# Fitting a minibinder to a peptidase M15C domain

A tryptophan on a surface loop offers a broad aromatic face to a binder of this target, a peptidase M15C domain-containing protein from Acidobacteriota. The rest of the site is mostly loops as well, presenting phenylalanines, prolines, arginines and exposed backbone.

Target sequence: MSQSLGADAVAPTRVITPPHGLDQIVTTFGNIFDYIREDHTLDPEWQAEALQQVPLPFALPLSWDRSRTVQRISCHKLLAQTCADIFLRIQSAGLQGQTTSFGGCFAFRPQRTGAKLSTHAWGIALDLNPESNAQGTAGNMNPRVVAIFKEVGFAWGGEWQGSKRDPMHFQFCTGY

Starting minibinder, 64 residues: MKFSDEERKKLLEELKELLKKKFKDDDDTFDKYYKIFESQLENADDDDFLEIMANFLNIVEYSQ

Here is the predicted structure of the unmutated complex.
């Protein structure tokens, strides 16, 4: 029995579970290590295949120049709707004033000897308000903003211990 | 947002000076960061350029 062609079927939107540990991050979000060149630079095909631009419902000042704003962010394509929902919830709760600056989502950085690759390299992490939420400090991230991120599956770096504490940082994974 | 070539050059010079300050006694680390940053910007549109700048400057000023 022949059936009609489904060549143009749109994949359903799925709620994904935050991966636990590096192997699950790689399985879920892609093996970025295949894209790291011998000279330690990143093949731009990684960004083309893994990332999506997400429009923001309000402008975010940049952490390095508060007179400049962004109106979109680049995140992993599987988190595009999740990231859009976060900022819509922030706006709906009247919390835009608690997101004082954007510190980045996708970032590829040198991997130090003995250190893990940043979760920003997969576009699954967001930094907010770094100017008042420096690593190793308690910071001042608004608890309702933290709750919004947690409700959609992000872990918050403000709960990490000691020098690893990172109150600006949210990531869509655990055990990493 | 749209940047002229001159504006992009100015922003890259600003980043370079900040990286020199952060890694002032470690030319190898400075070179590695700058090479990676430059490589990512090679094909960036203006909005990607701003986000990449934010990520690297966040590293320099506030984080790991």

The tryptophan, target Trp64, meets binder Leu11 from helix 1 and Leu50, Met53 and Leu57 from helix 3. Helix 3 runs from target Arg72 to Pro130, while helix 2 rests against target His40, Thr41 and Pro110. All structures and binding effects here are computed estimates that await experimental confirmation.

Each trial mutates the reference, the best binder so far, and only an improvement is carried forward.

## Lysine in place of Ala54, phenylalanine in place of Tyr62

Following these mutations, the binder is predicted to bind far more weakly. Binder Ala54 grazes target Trp64 and Phe102, and Tyr62 lies against target Pro130 and Glu131. A long, charged lysine may not fit, but the variant has no reliable pose, and neither mutation is tested alone.

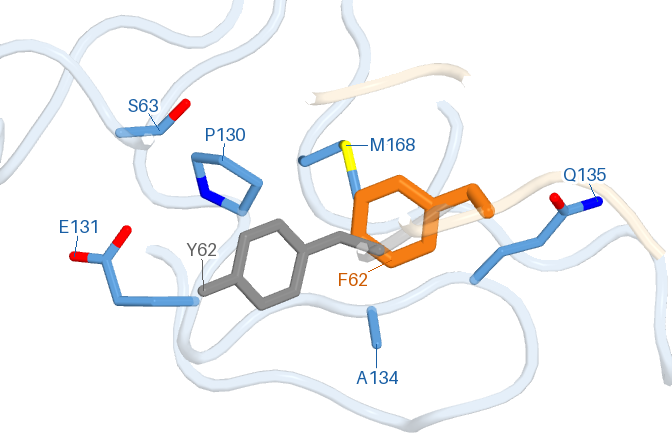
Phenylalanine in place of Tyr62, laid onto the earlier pose near target Pro130, Glu131 and Gln135, with the old side chain gray, the new orange and the target blue. Dashes in these pictures mark polar contacts in a single prediction; the discussion ignores those that don't recur across predictions.

## Aspartate in place of Ser39

Predicted binding for this variant is about level with the reference. Both side chains rest against target Thr41, so the added charge appears to bring nothing useful.

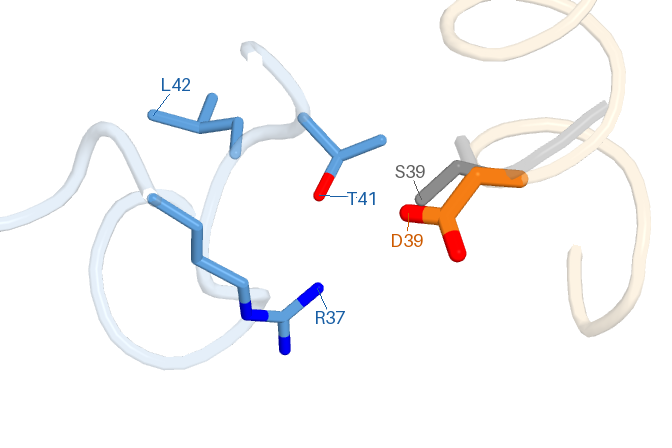
Aspartate in place of Ser39, beside target Arg37 and Thr41.

## Leucine in place of Tyr33, arginine in place of Gln40

When these mutations enter the reference, modelled binding is greatly weakened. Binder Tyr33 leans on target Pro110, and Gln40 hydrogen-bonds to the backbone of target Phe108. Disturbing either could loosen helix 2, though the variant cannot be placed with confidence.

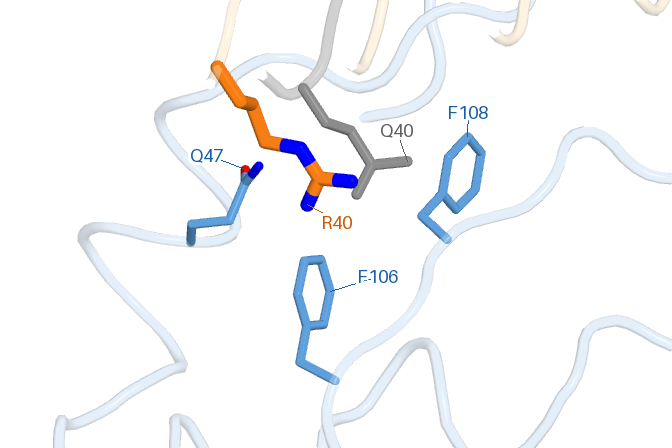
Arginine in place of Gln40, near target Phe106 and Phe108.

## Threonine in place of Tyr33, tyrosine in place of Asn58

Should the binder carry this pair, its affinity is expected to fall. Binder Asn58 hydrogen-bonds to target Asp127 and the Gly103 backbone, where tyrosine may be too large. Threonine could also forfeit the contact with target Pro110. Without a dependable pose, both explanations remain open.

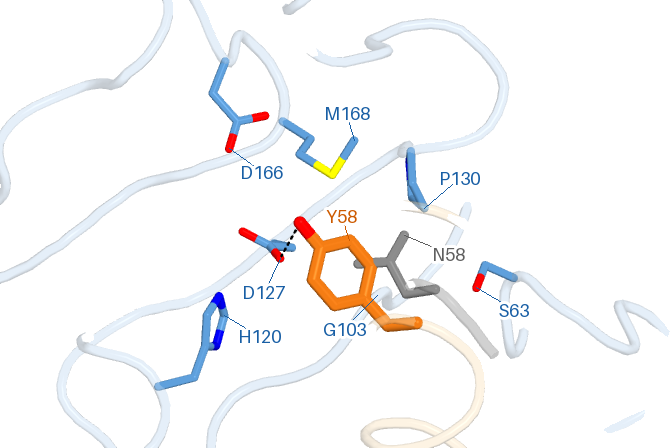
Tyrosine in place of Asn58, among target Gly103, Asp127 and Pro130.

## Arginine in place of Lys35, tyrosine in place of Glu51

Following these changes, the binder is computed to bind more weakly, in an uncertain position. In the reference, binder Lys35 forms a salt bridge with target Asp39, and Glu51 hydrogen-bonds to the target backbone at Ser74 and Cys105. An aromatic ring may be hard to accommodate so near that backbone.

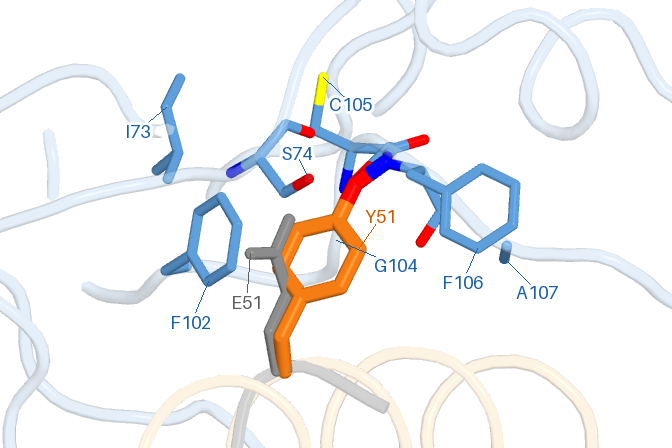
Tyrosine in place of Glu51, near target Ser74, Phe102 and Cys105.

## Alanine in place of Asp45, leucine in place of Glu51

For this variant, the binding prediction is rough parity with the reference. Alanine gives up a salt bridge to target Arg72. Leucine exchanges glutamate's hydrogen bonds for packing along target Val70, Arg72, Ile73 and Ser74, which may offset the polar losses.

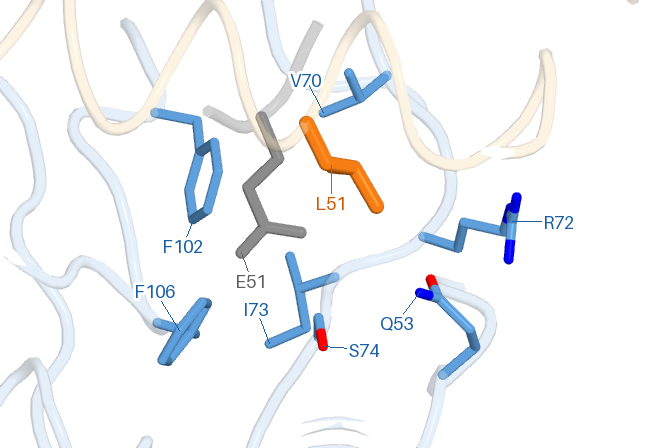
Leucine in place of Glu51, beside target Val70, Arg72, Ile73 and Ser74.

## Leucine in place of Phe56

When this leucine is introduced, predicted binding is essentially unchanged. Binder Phe56 only brushes target Phe108, and leucine makes no lasting contact, suggesting that the position contributes little here.

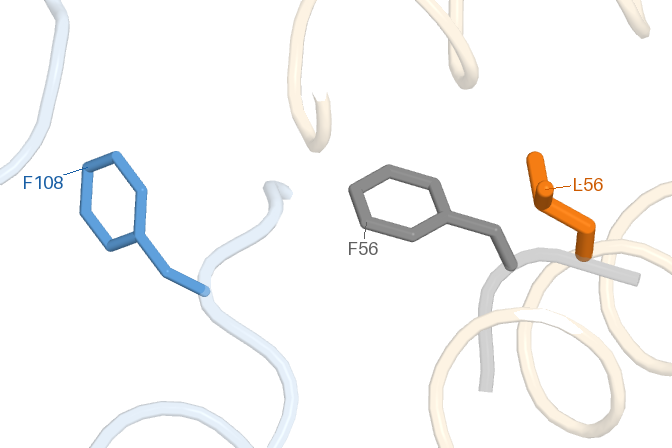
Leucine in place of Phe56, near target Phe108.

## Threonine in place of Gln64

Should the binder end in threonine, its computed affinity holds about steady. The residue keeps its backbone hydrogen bond to target Gln135 and adds one from its side chain. At a chain end, motion and competition from water probably limit that bond's value.

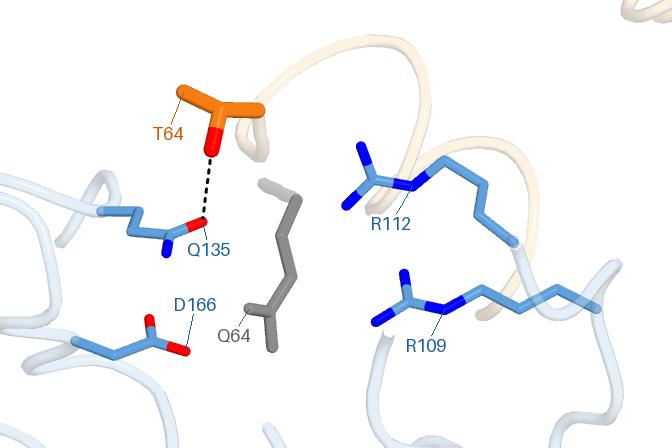
Threonine in place of Gln64, near target Arg109 and Gln135.

## Valine in place of both Glu51 and Ser63

Following these mutations, the binder is predicted to bind more weakly. Valine cannot reproduce the hydrogen bonds from binder Glu51 to the target backbone, whereas binder Ser63 has only a glancing contact with target Gln135 to lose. Yet leucine at 51 also lacks those bonds and is tolerated. With no trustworthy pose, the loss is unexplained.

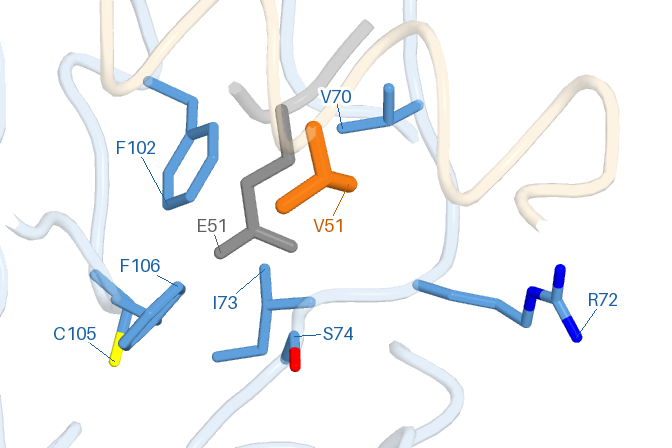
Valine in place of Glu51, near target Ile73, Ser74 and Phe102.

## Threonine in place of Asn58

Modelled binding for this variant shows a gain, and it becomes the reference. Asparagine's hydrogen bonds to target Gly103 and Asp127 give way to one with target Ser63. Threonine still touches target Pro130 and now meets Met168. Its hydroxyl and methyl groups seem well matched to this partly polar, partly hydrophobic spot.

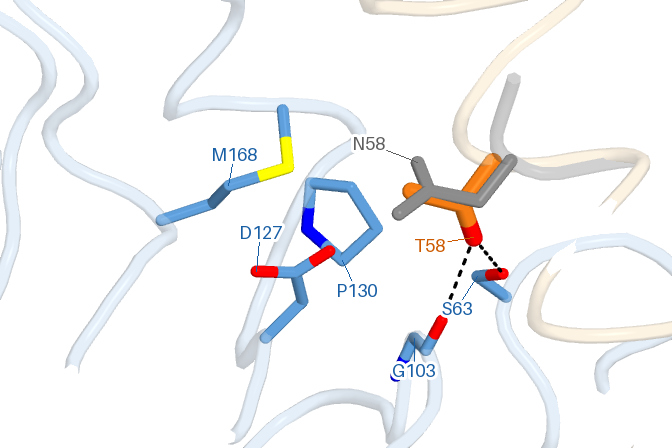
Threonine in place of Asn58, among target Ser63, Pro130 and Met168.

## Isoleucine in place of Leu50, glutamine in place of Glu51

When this pair is introduced, predicted binding improves, and both mutations are kept. Isoleucine retains target Leu62 but draws away from Trp64 and Val70. Glutamine keeps the hydrogen bond to the target backbone at Ser74 and adds one at Arg72. An amide can donate as well as accept hydrogen bonds, which may suit this strand, although its share of the gain is not isolated. Nearby, binder Ile52 now meets target Phe106, and binder Asn55 engages target His120 and Asp127.

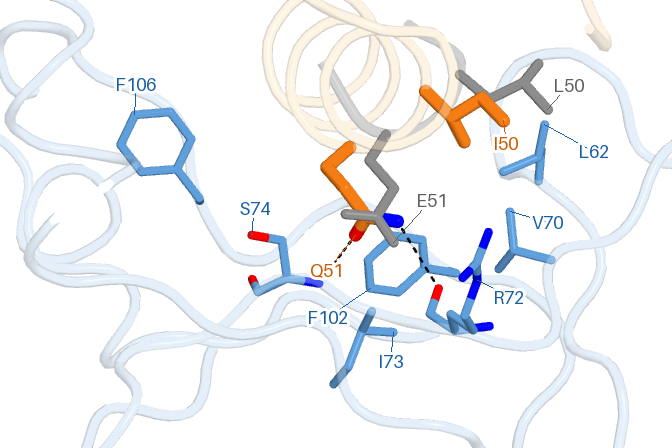
Isoleucine in place of Leu50 and glutamine in place of Glu51, near target Leu62, Arg72 and Ser74.

## Lysine in place of Glu7, arginine in place of Asp48

Should the binder carry both charge reversals, its affinity is expected to fall sharply. In the reference, binder Glu7 pairs with target Arg68, and Asp48 hydrogen-bonds to target Gln53. The variant docks differently, with lysine at the backbone of target Asp39 and arginine lacking a steady partner. Repulsion from target Arg68 and Arg72 is a plausible cause.

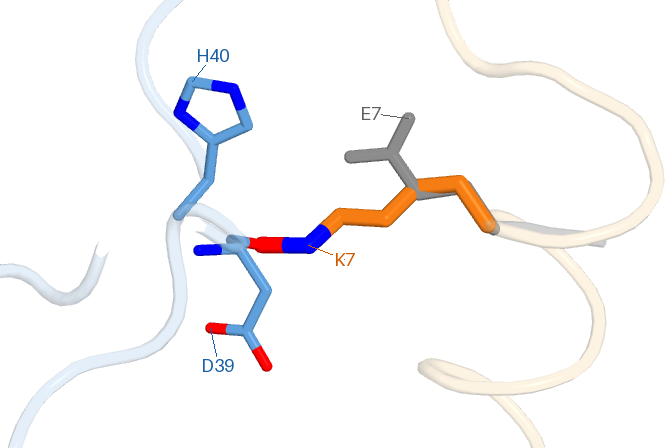
Lysine in place of Glu7, near target Asp39 and His40, with the old binder laid onto the variant's pose.

## Glycine in place of Asn55, methionine in place of Leu57

Following these mutations, the binder is predicted to bind more strongly, and both are carried forward. Binder Asn55 hydrogen-bonds to target Gly103, Arg109 and Asp127, whereas glycine merely skims the surface. Methionine, like leucine, lies against target Trp64. Meanwhile, binder Tyr33 gains a hydrogen bond to target Arg109, and binder Lys32 and Ile36 settle onto target Pro110. Removing a side chain may let the helices seat better, or flexible methionine may fit the tryptophan better.

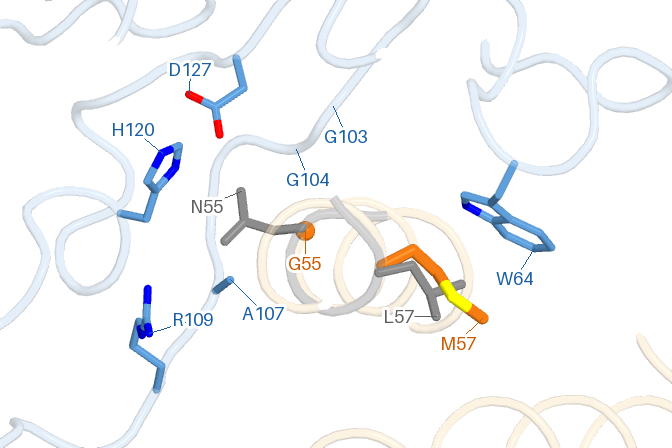
Glycine in place of Asn55 and methionine in place of Leu57, near target Trp64, Gly103 and Arg109.

## Leucine in place of Ile52

The computed result for this variant is a gain in binding, making it the reference. Both isomers touch target Phe106, but binder Gln51 now also hydrogen-bonds to target Gln53. Leucine branches farther from the backbone and generally favors helices, so it may improve the local fit.

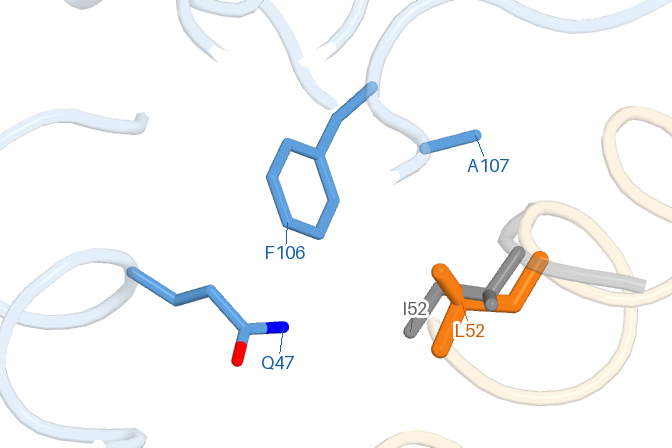
Leucine in place of Ile52, beside target Phe106 and Ala107.

## Leucine in place of Phe3

When leucine enters this loop, modelled binding stays much the same. The binder's ring rests on target Arg68, while leucine hardly reaches it, so that packing appears dispensable.

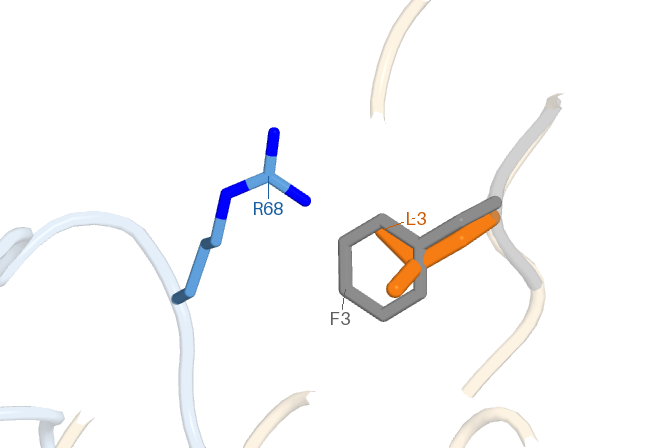
Leucine in place of Phe3, near target Arg68.

## Arginine in place of Phe37, glutamate in place of Gln51

Should the binder take both mutations, its predicted affinity drops steeply. Binder Phe37 lies against target Arg109, a contact that arginine nearly loses, perhaps through charge repulsion. Glutamate bonds to target Ser74 but lacks glutamine's links to target Gln53 and the Arg72 backbone. Either change could contribute.

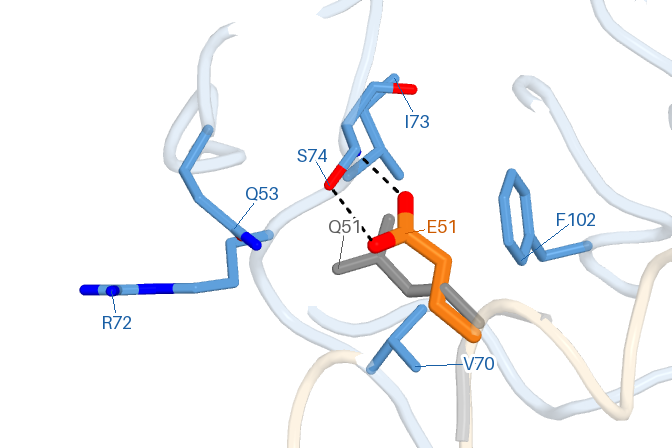
Glutamate in place of Gln51, near target Gln53, Arg72 and Ser74.

## Aspartate in place of Ile50, phenylalanine in place of Ile59

Following these changes, the binder is expected to bind about as strongly as before. Aspartate keeps target Leu62, loses Val70 and hydrogen-bonds through its backbone to target Trp64. Phenylalanine retains target Arg109 and extends to Arg112. The mutations may each be neutral, or their effects may cancel.

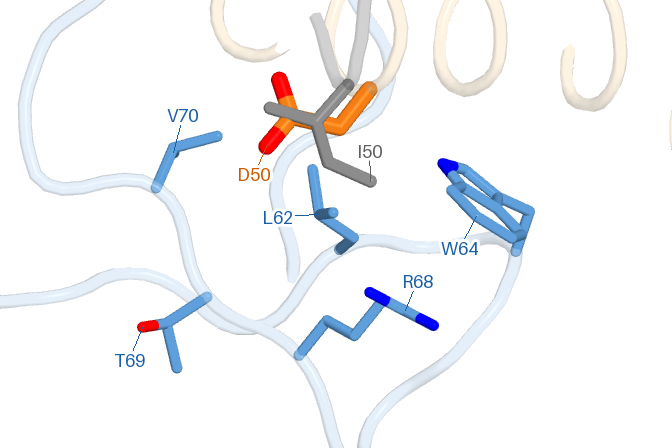
Aspartate in place of Ile50, among target Leu62, Trp64 and Val70.

## Phenylalanine in place of Lys32, glutamate in place of Gln51

For this variant, computed binding shows a loss relative to the reference. Phenylalanine adds contacts with target Gln111 and Arg112, and glutamate forms a salt bridge with target Arg72. However, glutamine's bonds to target Gln53 and the Arg72 backbone again disappear, and binder Tyr33 loses its bond to target Arg109. The recurring loss suggests a preference for the amide at 51, though glutamate is never restored alone.

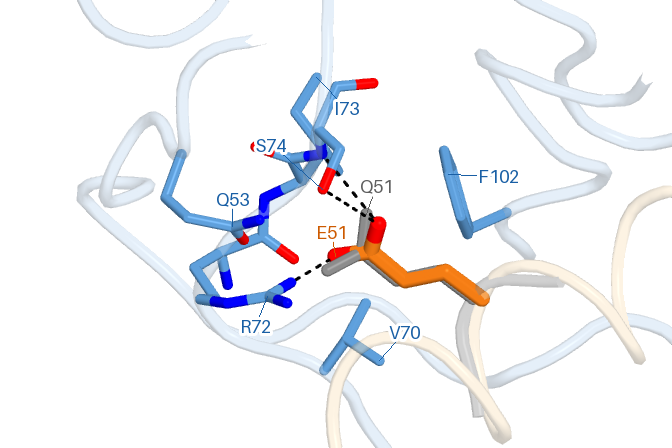
Glutamate in place of Gln51, among target Arg72, Ile73, Ser74 and Phe102.

## Arginine in place of Lys35

When this arginine is introduced alone, predicted binding is essentially unaltered. Lysine's salt bridge to target Asp39 is exchanged for a hydrogen bond to that residue's backbone. This tolerance points to tyrosine at 51 as the likelier culprit in their earlier pairing, although the reference has since changed.

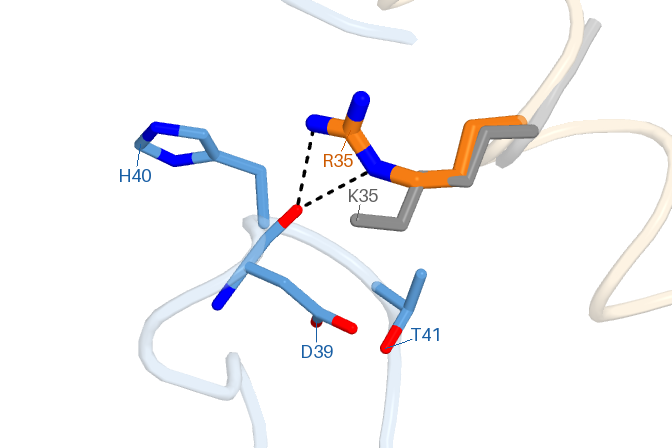
Arginine in place of Lys35, near target Asp39, His40 and Thr41.

## The final design and what the target asks of it

The best design carries Ile50, Gln51, Leu52, Gly55, Met57 and Thr58, all in helix 3, and is predicted to bind far better than the starting minibinder.

Final sequence: MKFSDEERKKLLEELKELLKKKFKDDDDTFDKYYKIFESQLENADDDDFIQLMAGFMTIVEYSQ

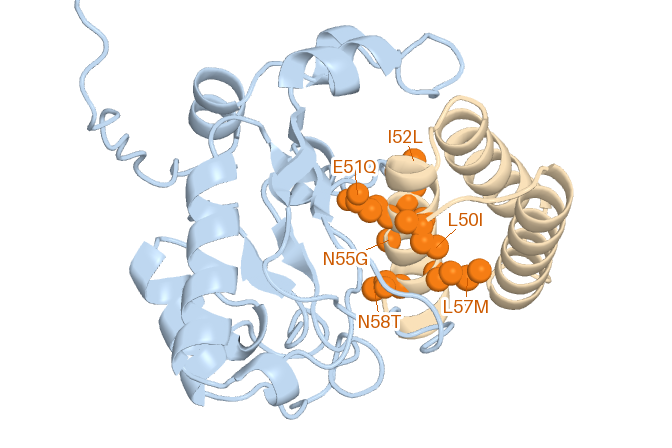
The final complex, with the target pale blue, the binder pale orange and side chains that differ from the start as orange spheres.

The predictions favor a close-fitting helix 3 with uncharged polar groups facing the target's backbone. The clearest evidence, from single mutations, supports threonine at binder position 58, against target Pro130 and Met168, and leucine at 52, against target Phe106. Threonine's hydrogen-bond partner is less certain, since it shifts to the backbone of target Gly103 in the final model. Paired mutations support glutamine at 51 along the Arg72 to Ser74 strand, isoleucine at 50, glycine at 55, and methionine at 57 within the hydrophobic group around target Trp64.

On helix 2, the favored designs keep Tyr33, Ile36, Phe37 and Gln40 against the target loop from Phe108 to Pro110. The changes tried at binder positions 3, 35, 39, 56 and 64 make little predicted difference on their own.

On the evidence of paired mutations, the predictions disfavor tyrosine at 51 or 58, lysine at 54, and new positive charges near target Arg68, Arg72 or Arg109. They appear to reward the fit of each side chain more reliably than an additional hydrogen bond or salt bridge.